The surface of the large ribosomal subunit protein eL30 covered here has two characters. One side is a helix rich in charged residues. Beside it lies the edge of a β-strand, next to a hydrophobic patch where the helices from both ends of the chain meet. The binder is an antibody Fv. All structures and binding outcomes described here are computed, not measured.

Target sequence: MDIFNARLAEVINSGEYFVGFNETLKAMRKGMAKLVIIADDTNVGMKADIEKQAKSKKVEVLVFAGTVQELGRACGKSFTVSCMTITDPMAAGIICSLVDGF

Starting design: VH: EVQLQQFGAELVKPGASVKISCKASGYTFTKFDIDWVKQSHGKSLEWIGDIDPDDGKTVYNQKFKGKATLTVDKSSSTAYMELRSLTSEDTAIYYCARLELLVPPHWGQGTSVTVSS VL: DIVMTQSPSSLSVSAGEKVTMSCKSSQSFSIIPLFRYNFAWYQQKPGQPPKLLISGASRRQSGVPDRFTGSGSGTDFTLTISSVQAEDLAVYYCQNERKNIITFGAGTKLELK

Here is the predicted structure of the unmutated complex.
């Protein structure tokens, strides 16, 4: 959706995000992660680890309705992205409000 | 193979407490939360809460705070739910489950708790 | 504080008929189709624990027959059985998870005439 793509592009341009499974877990452990986005086809073991840590740290997880290749492209990367995390609380809040709607 | 083993039935008197168990096998016990669900006869499912077996942290449905207490024993890979001050309204089947949304859920077979005088 | 309202409470149909049942959420879950909903449908047969049929509002679980279809968005979700079979006699529950809180609907009981 155009609104989501615009908000994600703002996050990418700001540099207040990390991509990758290990970087996402690290950001959650450090209290830096404000929102996690995980690709739909990310393997089950990674999904399990992300969900467990996110619950423990009270970080919201959104499942992107696309592949790791598609999420990579959405992040402006030439490589696959299994998950990413947004560290800017304002940007994370705006994206979550678009998902929750009303 | 993931299994959550529950035992079939408890008959208890009003005012008493009961502690029911859920023995996990086939996976690393501390990796997933254990959820508890109540089902009264002919009625809907009610989520009671969950417990993180790694650190013992719990989240409760507000309706069940004061009624249910969730604990774990890591050494035996067993989760417990204690129900206190039992009344006829507590008569139900109680399930333990892994109700994760990113991975497939698993359910125990349930423990039937009957509260009668 | 999400309330999941299922309707109807029961259905009585003949084998081979199409069945549709509804679940409404008191809060919208998404206006962006780029994300999966935290919304599921369960089937429960007498004497058994619930069995997951549909996750993400529309994703059939492995081994679930093609006659089961989940759909919907926002506040309104449906489960459709295109041609009811005898083994489909059960109670069907919707489930949501938001902010680590799990909510179930009251169930729709499917009976055959």
């Amino acid at each position: 959706m155009d609104i989501f793509n615009a908000r994600l592009a703002e996050v990418i341009n700001s540099g207040e995000y990390f991509v990758g499974f290990n970087e996402t877990l690290k950001a959650m452990r450090k209290g830096m992660a404000k929102l996690v986005i995980i690709a739909d086809d990310t393997n089950v073991g990674m999904k399990a680890d992300i969900e467990k840590q996110a619950k423990s740290k009270k970080v919201e997880v959104l499942v992107f309705a696309g592949t790791v290749q598609e999420l990579g492209r959405a992040c402006g990367k030439s490589f696959t992205v299994s998950c990413m995390t947004i560290t800017d609380p304002m940007a994370a809040g705006i994206i979550c409000s678009l998902v929750d709607g009303f | 193979e993931v299994q959550l083993q529950q035992f079939g039935a408890e008959l208890v008197k009003p005012g008493a407490s009961v502690k029911i168990s859920c023995k996990a096998s086939g996976y690393t016990f501390t990796k997933f939360d254990i959820d508890w669900v109540k089902q009264s006869h002919g009625k809907s499912l009610e989520w009671i809460g969950d417990i993180d077996p790694d650190d013992g942290k719990t989240v409760y449905n507000q309706k069940f705070k004061g009624k249910a207490t969730l604990t774990v024993d890591k050494s035996s890979s067993t989760a417990y739910m204690e129900l206190r001050s039992l009344t006829s309204e507590d008569t139900a089947i109680y399930y333990c489950a892994r109700l994760e949304l990113l991975v497939p859920p698993h359910w125990g077979q349930g423990t039937s708790v009957t509260v009668s005088s | 504080d999400i309330v999941m309202t299922q309707s109807p409470s029961s259905l009585s149909v003949s084998a081979g008929e199409k069945v549709t049942m509804s679940c409404k959420s008191s809060q919208s879950f998404s206006i962006i189709p780029l994300f999966r909903y935290n919304f599921a449908w369960y089937q429960q047969k007498p004497g058994q624990p619930p069995k997951l049929l549909i996750s993400g509002a529309s994703r059939r679980q492995s081994g679930v027959p093609d006659r089961f279809t989940g759909s919907g968005s926002g506040t309104d979700f449906t489960l459709t059985i295109s041609s009811v079979q005898a083994e489909d006699l059960a109670v069907y529950y919707c489930q949501n998870e938001r902010k680590n809180i799990i909510t179930f609907g009251a169930g729709t009981k499917l009976e055959l005439k």

Numbering is sequential along each chain and follows no antibody scheme. At the start, the heavy chain faces the charged helix, pairing its Asp33 and Asp52 with target Lys52. Light-chain CDR-L1 follows the strand, hydrogen-bonding to the backbone of target Val63 and Ala65 and reaching across the hydrophobic patch. This design is the first running best.

Round 1 tries heavy-chain Leu102→Tyr with light-chain Ser28→Tyr/Ser30→Asn/Pro33→Glu, and predicted binding is about the same. Heavy-chain position 102 lets go of target Lys47 and Glu51, and light-chain position 30 loses its backbone bond to target Val99. New contacts from heavy-chain Lys31 and Phe32 to the helix may compensate. The mutations are not kept.

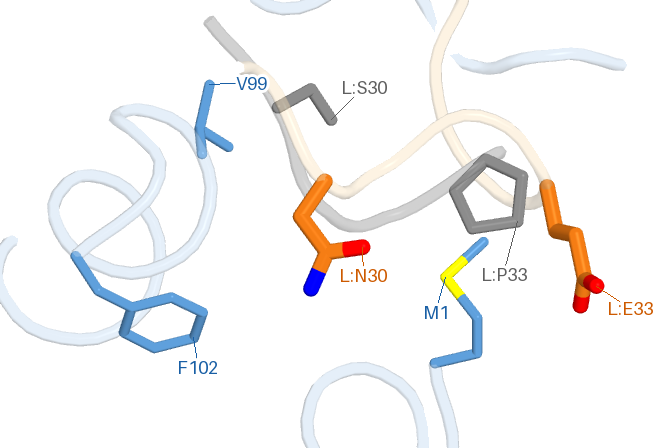
Light-chain Ser30→Asn/Pro33→Glu near target Met1, Val99 and Phe102, with old side chains gray, new ones orange and target residues blue. Here and below, any dashes link polar atoms that lie close in one sampled model; the text counts only contacts that most of the models share.

Round 2 makes light-chain Asn38→Ala, which is predicted to bind far worse. The asparagine has no stable contact with the target, yet the variant cannot be placed reliably. Contacts do not explain this, though the residue may support the shape of CDR-L1.

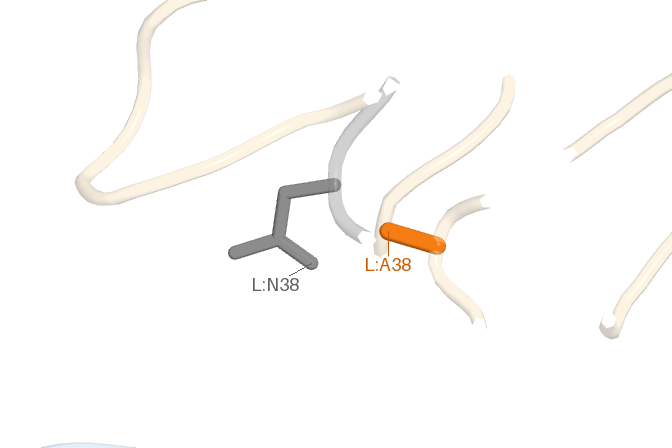
Light-chain Asn38→Ala, with no target residue close enough to draw.

Round 3 combines heavy-chain Glu100→Tyr with light-chain Ser28→Ile/Arg36→Phe/Asn100→Ile and is predicted to bind far worse. No dependable model of the complex emerges. Neutral rings cannot replace the salt bridges from heavy-chain Glu100 to target Lys55 and from light-chain Arg36 to target Asp40, a plausible cost that this round does not isolate.

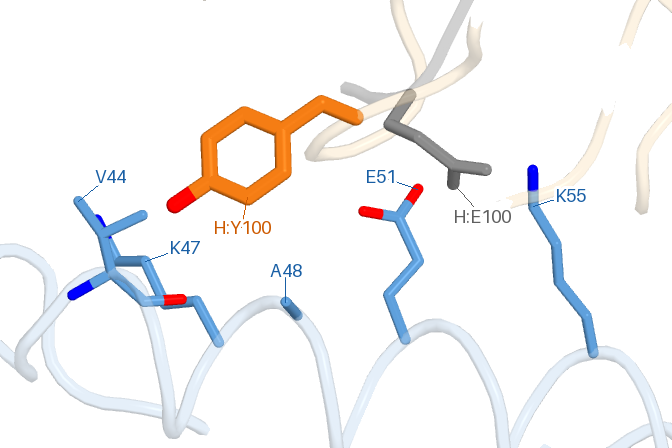
Heavy-chain Glu100→Tyr, laid onto the earlier pose near target Lys47, Glu51 and Lys55.

In round 4, light-chain Asn100→Gln leaves predicted binding essentially unchanged. The asparagine only grazes target Lys55, whereas the longer glutamine rests against it and hydrogen-bonds to its backbone. An exposed hydrogen bond often gains little, because it replaces one to water. The starting design stays.

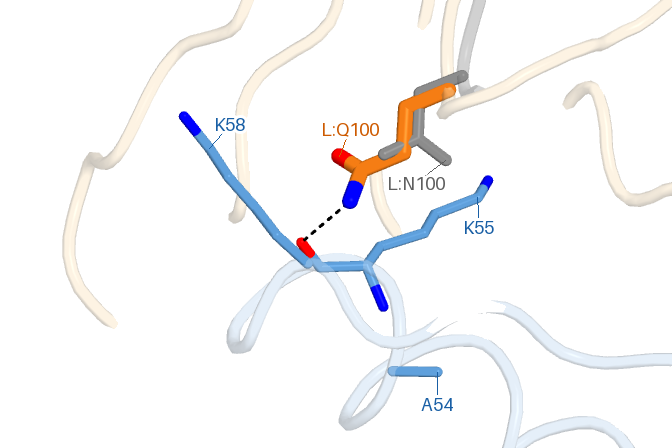
Light-chain Asn100→Gln beside target Ala54, Lys55 and Lys58.

Round 5 introduces light-chain Phe29→Val/Ile31→His/Phe35→Tyr/Asn100→Lys, and the variant is predicted to bind far worse. Its position on the target is uncertain. Beforehand, light-chain Ile31 leans on target Phe102, and light-chain Phe35 sits among target Phe4, Ile37, Leu62, Phe64 and Val99. More polar replacements may suit these oily neighbours poorly.

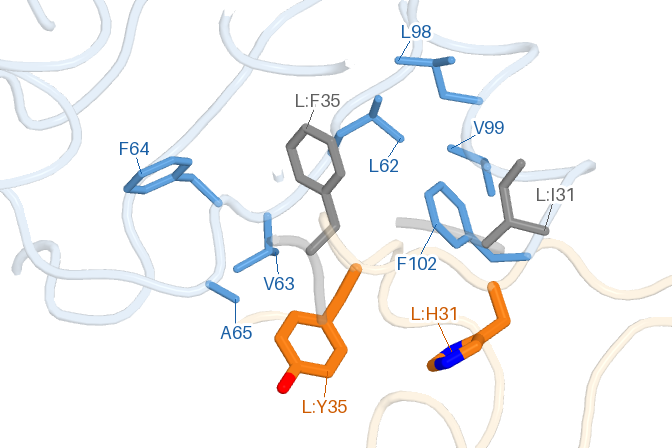
Light-chain Ile31→His/Phe35→Tyr with target Leu62, Phe64, Val99 and Phe102.

With heavy-chain Lys31→Asn, round 6 is predicted to bind worse. The lysine forms a salt bridge with target Asp49, which a neutral amide cannot do. That loss is a possible cause, but the new complex is too uncertain to confirm it.

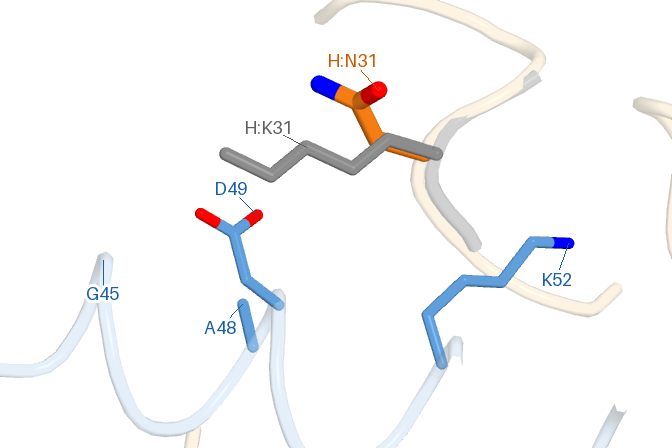
Heavy-chain Lys31→Asn, laid onto the earlier pose near target Ala48, Asp49 and Lys52.

Round 7 joins heavy-chain Val103→Thr to light-chain Ser30→Arg/Ile32→Asn/Leu34→Tyr and is predicted to bind better. Light-chain Arg30 keeps the backbone bond to target Val99, adds hydrogen bonds to the backbone of target Ser97 and Asp100, and lies along that stretch. Light-chain Tyr34 retains the leucine's contacts with target Phe4 and Ala65 while also hydrogen-bonding to target Asp2.

The other mutations give up some packing: light-chain Asn32 leaves target Phe4, and heavy-chain Thr103 holds target Ala48 but no longer Val44. Longer side chains reaching the rim of the patch may explain the net gain, although no single mutation can claim it. All four enter the new running best.

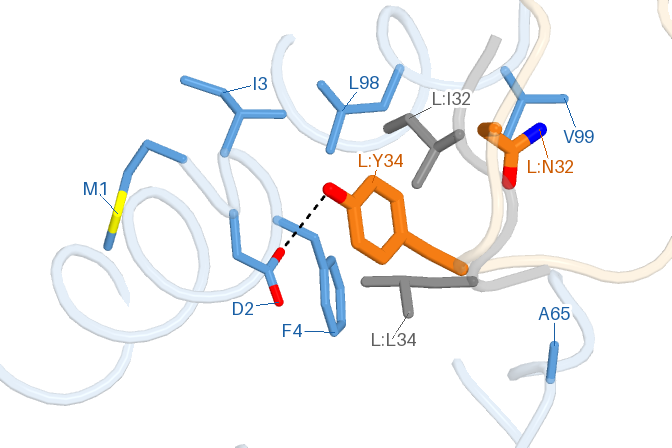
Light-chain Ile32→Asn/Leu34→Tyr with target Asp2, Phe4, Leu98 and Val99.

Round 8 tests heavy-chain Phe32→Leu/Asp52→Glu/Leu102→Ser with light-chain Arg59→Phe, a set predicted to bind far worse. In the running best, heavy-chain Phe32 and Leu102 press against the helix, heavy-chain Asp52 pairs with target Lys52, and light-chain Arg59 pairs with target Asp40. The variant has no trustworthy placement, so lost packing and disturbed charge pairing both remain possible causes.

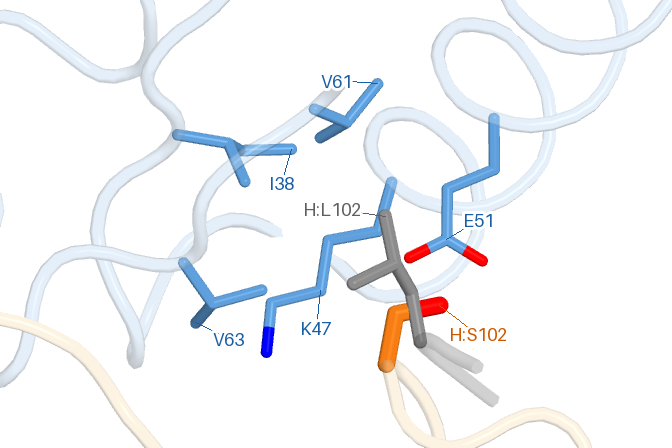
Heavy-chain Leu102→Ser near target Ile38, Lys47 and Glu51.

Light-chain Phe35→Ser, in round 9, is predicted to bind far worse. The phenylalanine nestles in the hydrophobic patch, now touching target Ile95 too, while the serine variant finds no convincing binding mode. Since this mutation stands alone, it suggests that a small polar group cannot fill the ring's place.

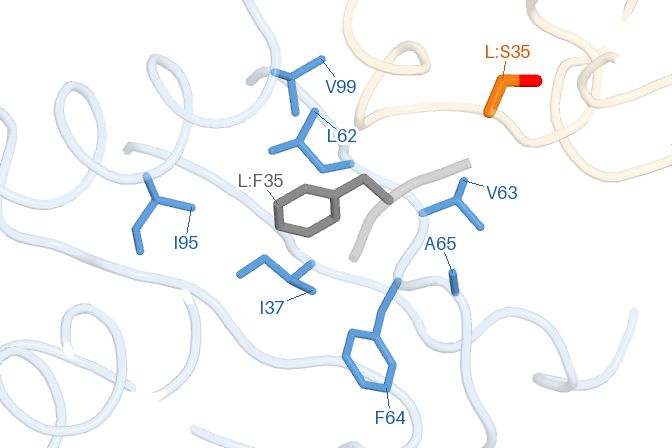
Light-chain Phe35→Ser, laid onto the earlier pose among target Ile37, Leu62, Phe64, Ile95 and Val99.

Round 10 brings light-chain Arg30→Ser/Asn32→Gly/Arg98→Gly/Lys99→Leu and is predicted to bind about as well as the running best. Light-chain position 30 loses its hydrogen bonds, and light-chain position 98 its salt bridges to target Glu60 and Asp100. In exchange, light-chain Leu99 settles against target Glu51 and Val61 and makes a backbone hydrogen bond to target Lys55. The effects may cancel, and the set is not carried forward.

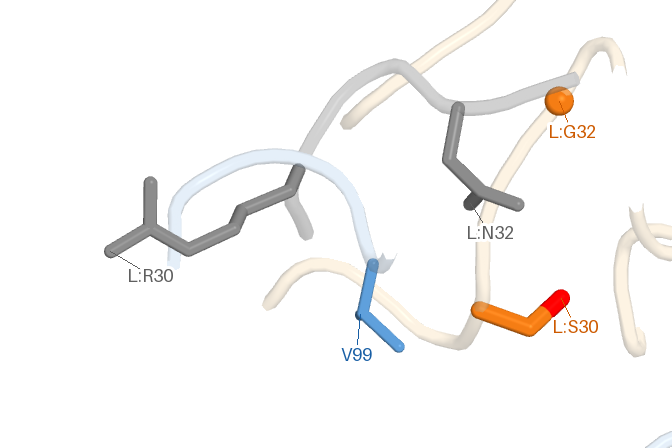
Light-chain Arg30→Ser/Asn32→Gly near target Val99, with the old binder laid onto the new pose.

Round 11 makes light-chain Ser28→Gly, which is predicted to bind better. The serine's backbone bond to target Gly101 gives way to a glancing contact, but neighbouring light-chain Phe29 now packs against target Val99. Glycine permits backbone angles that other residues resist, so it may let the loop settle more closely. This variant becomes the running best.

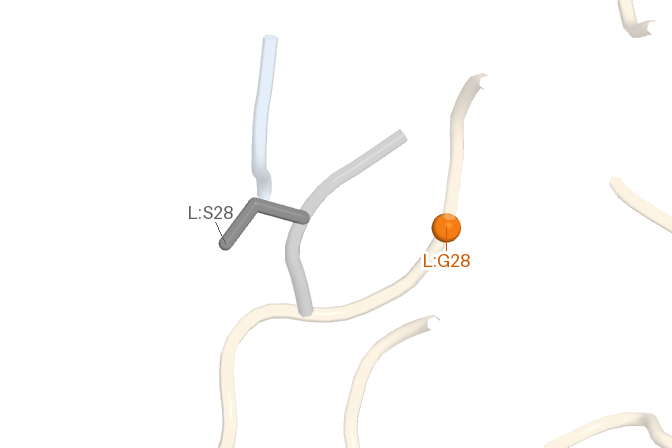
Light-chain Ser28→Gly, with the old binder laid onto the new pose and no target residue near enough to draw.

In round 12, heavy-chain Asp50→Tyr/Glu100→Gln/Leu102→Thr with light-chain Asn32→Asp is predicted to bind far worse. Heavy-chain Gln100 removes a negative charge close to target Glu51, and heavy-chain Thr102 gains a hydrogen bond to that glutamate. However, the threonine lacks the leucine's packing against target Ile38 and Glu51, and heavy-chain Thr103 leaves target Ala48. Lost packing may outweigh the tidier polar contacts.

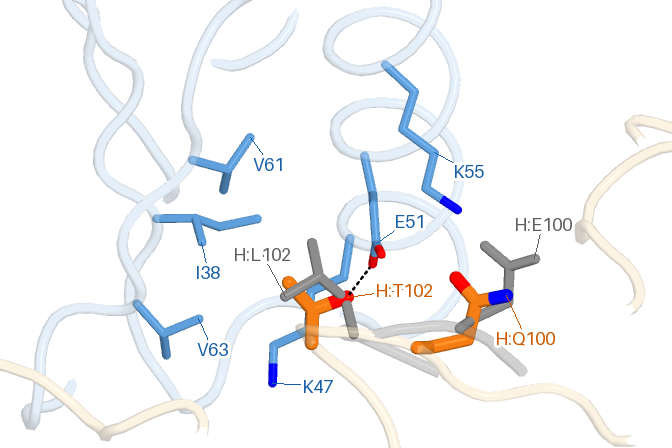
Heavy-chain Glu100→Gln/Leu102→Thr with target Ile38, Lys47, Glu51 and Lys55.

Round 13 tries light-chain Phe35→Gln, and the design is predicted to bind far worse. Glutamine still reaches target Leu62 and Val99 but loses the rest of the patch, including Phe4 and Phe64. Farther away, heavy-chain Asp33 loses its salt bridge to target Lys52. Together with the serine result, this suggests that the site needs nonpolar bulk as well as reach.

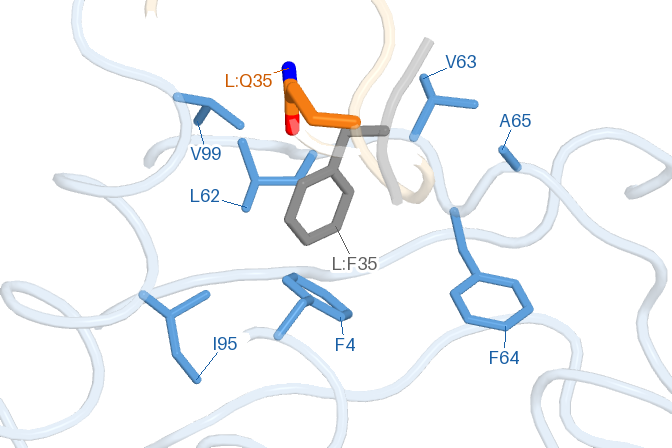
Light-chain Phe35→Gln among target Phe4, Leu62, Phe64 and Val99.

Light-chain Gly28→Arg/Pro33→Asp/Tyr34→Arg/Arg36→Thr make up round 14, which is predicted to bind far worse. Light-chain Arg34 gains a salt bridge to target Asp2 but gives up the tyrosine's contacts with target Met1, Ile3 and Leu98. Light-chain Thr36 keeps the backbone bond to target Val63 but cannot pair with target Asp40. The glycine from round 11 is also gone, so several causes are plausible.

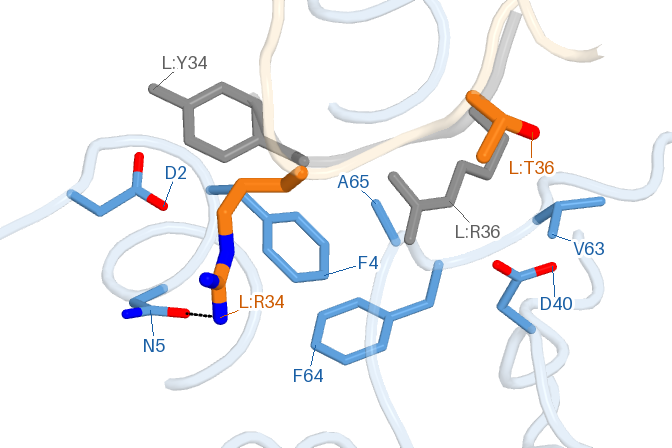
Light-chain Tyr34→Arg/Arg36→Thr with target Asp2, Phe4, Asp40 and Val63.

Round 15 pairs heavy-chain Asp33→Phe/Asp50→Asn with light-chain Tyr34→Phe/Phe35→Val, and predicted binding is far worse. Heavy-chain Phe33 lies against target Lys52 and Lys55, where the aspartate makes salt bridges. Light-chain Val35 is hydrophobic but short, reaching only target Phe4 and Val99. Lost charge pairing and an underfilled patch could both contribute.

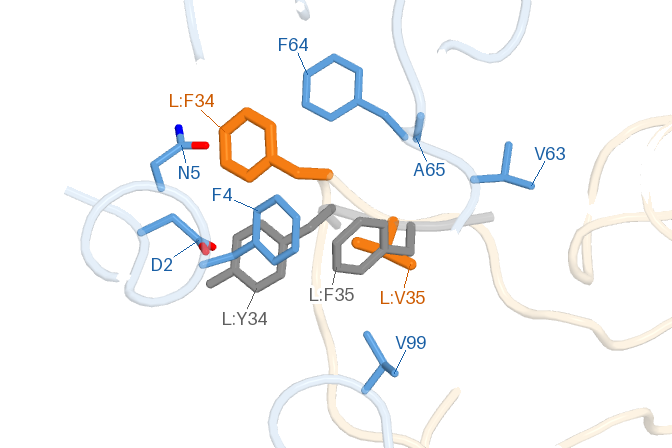
Light-chain Tyr34→Phe/Phe35→Val with target Asp2, Phe4, Phe64 and Val99.

In round 16, light-chain Tyr34→Asp is predicted to bind far worse. The backbone bond to target Ala65 and the contact with target Phe4 survive, but packing against target Met1, Asp2, Ile3 and Leu98 disappears. Aspartate probably covers too little of this largely nonpolar surface, and it may also be repelled by target Asp2.

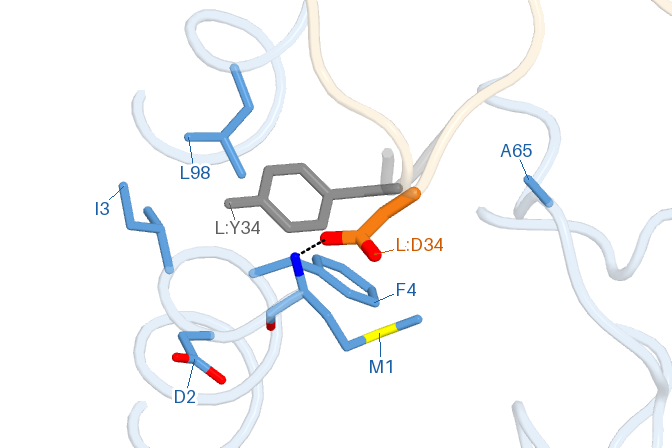
Light-chain Tyr34→Asp with target Met1, Asp2, Ile3, Phe4 and Leu98.

The best design overall is that of round 11, carrying heavy-chain Val103→Thr and light-chain Ser28→Gly/Ser30→Arg/Ile32→Asn/Leu34→Tyr. It is predicted to bind far better than the start, and its interface is modelled with confidence.

Final design: VH: EVQLQQFGAELVKPGASVKISCKASGYTFTKFDIDWVKQSHGKSLEWIGDIDPDDGKTVYNQKFKGKATLTVDKSSSTAYMELRSLTSEDTAIYYCARLELLTPPHWGQGTSVTVSS VL: DIVMTQSPSSLSVSAGEKVTMSCKSSQGFRINPYFRYNFAWYQQKPGQPPKLLISGASRRQSGVPDRFTGSGSGTDFTLTISSVQAEDLAVYYCQNERKNIITFGAGTKLELK

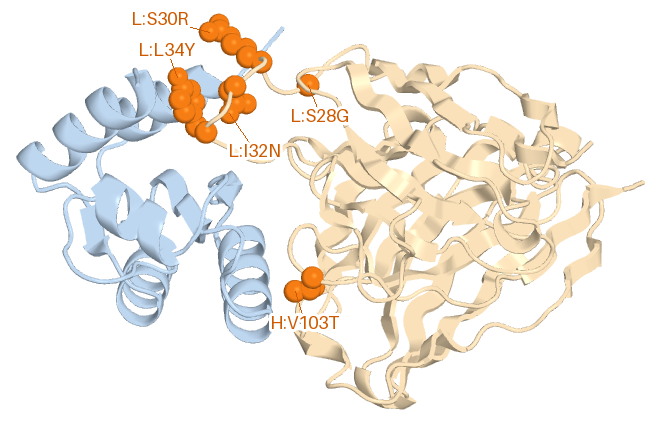
The whole final complex, with the target pale blue, the binder pale orange and the side chains that differ from the start as orange spheres.

Against this target, the predictions favor a binder anchored by light-chain CDR-L1. The clearest preference is for phenylalanine at position 35, filling the patch around target Phe4, Leu62, Phe64 and Val99. Beside it, they favor a large uncharged side chain such as light-chain Tyr34, while light-chain Arg36 bonds to the strand edge and pairs with target Asp40. Light-chain Gly28 and Asn38 are preferred despite making little contact, perhaps for loop shape. Light-chain Arg30 fits the rim, though its own contribution is unproven.

On the charged helix, the favored design keeps acidic heavy-chain Asp33 and Asp52 facing the target's lysines, with nonpolar heavy-chain Phe32 and Leu102 alongside, although the evidence for these comes from combined mutations. Heavy-chain Lys31 is preferred to asparagine. Above all, the predictions advise against small or polar residues at light-chain position 35, an aspartate at light-chain position 34, and assuming that a residue is free to change because it does not touch the target.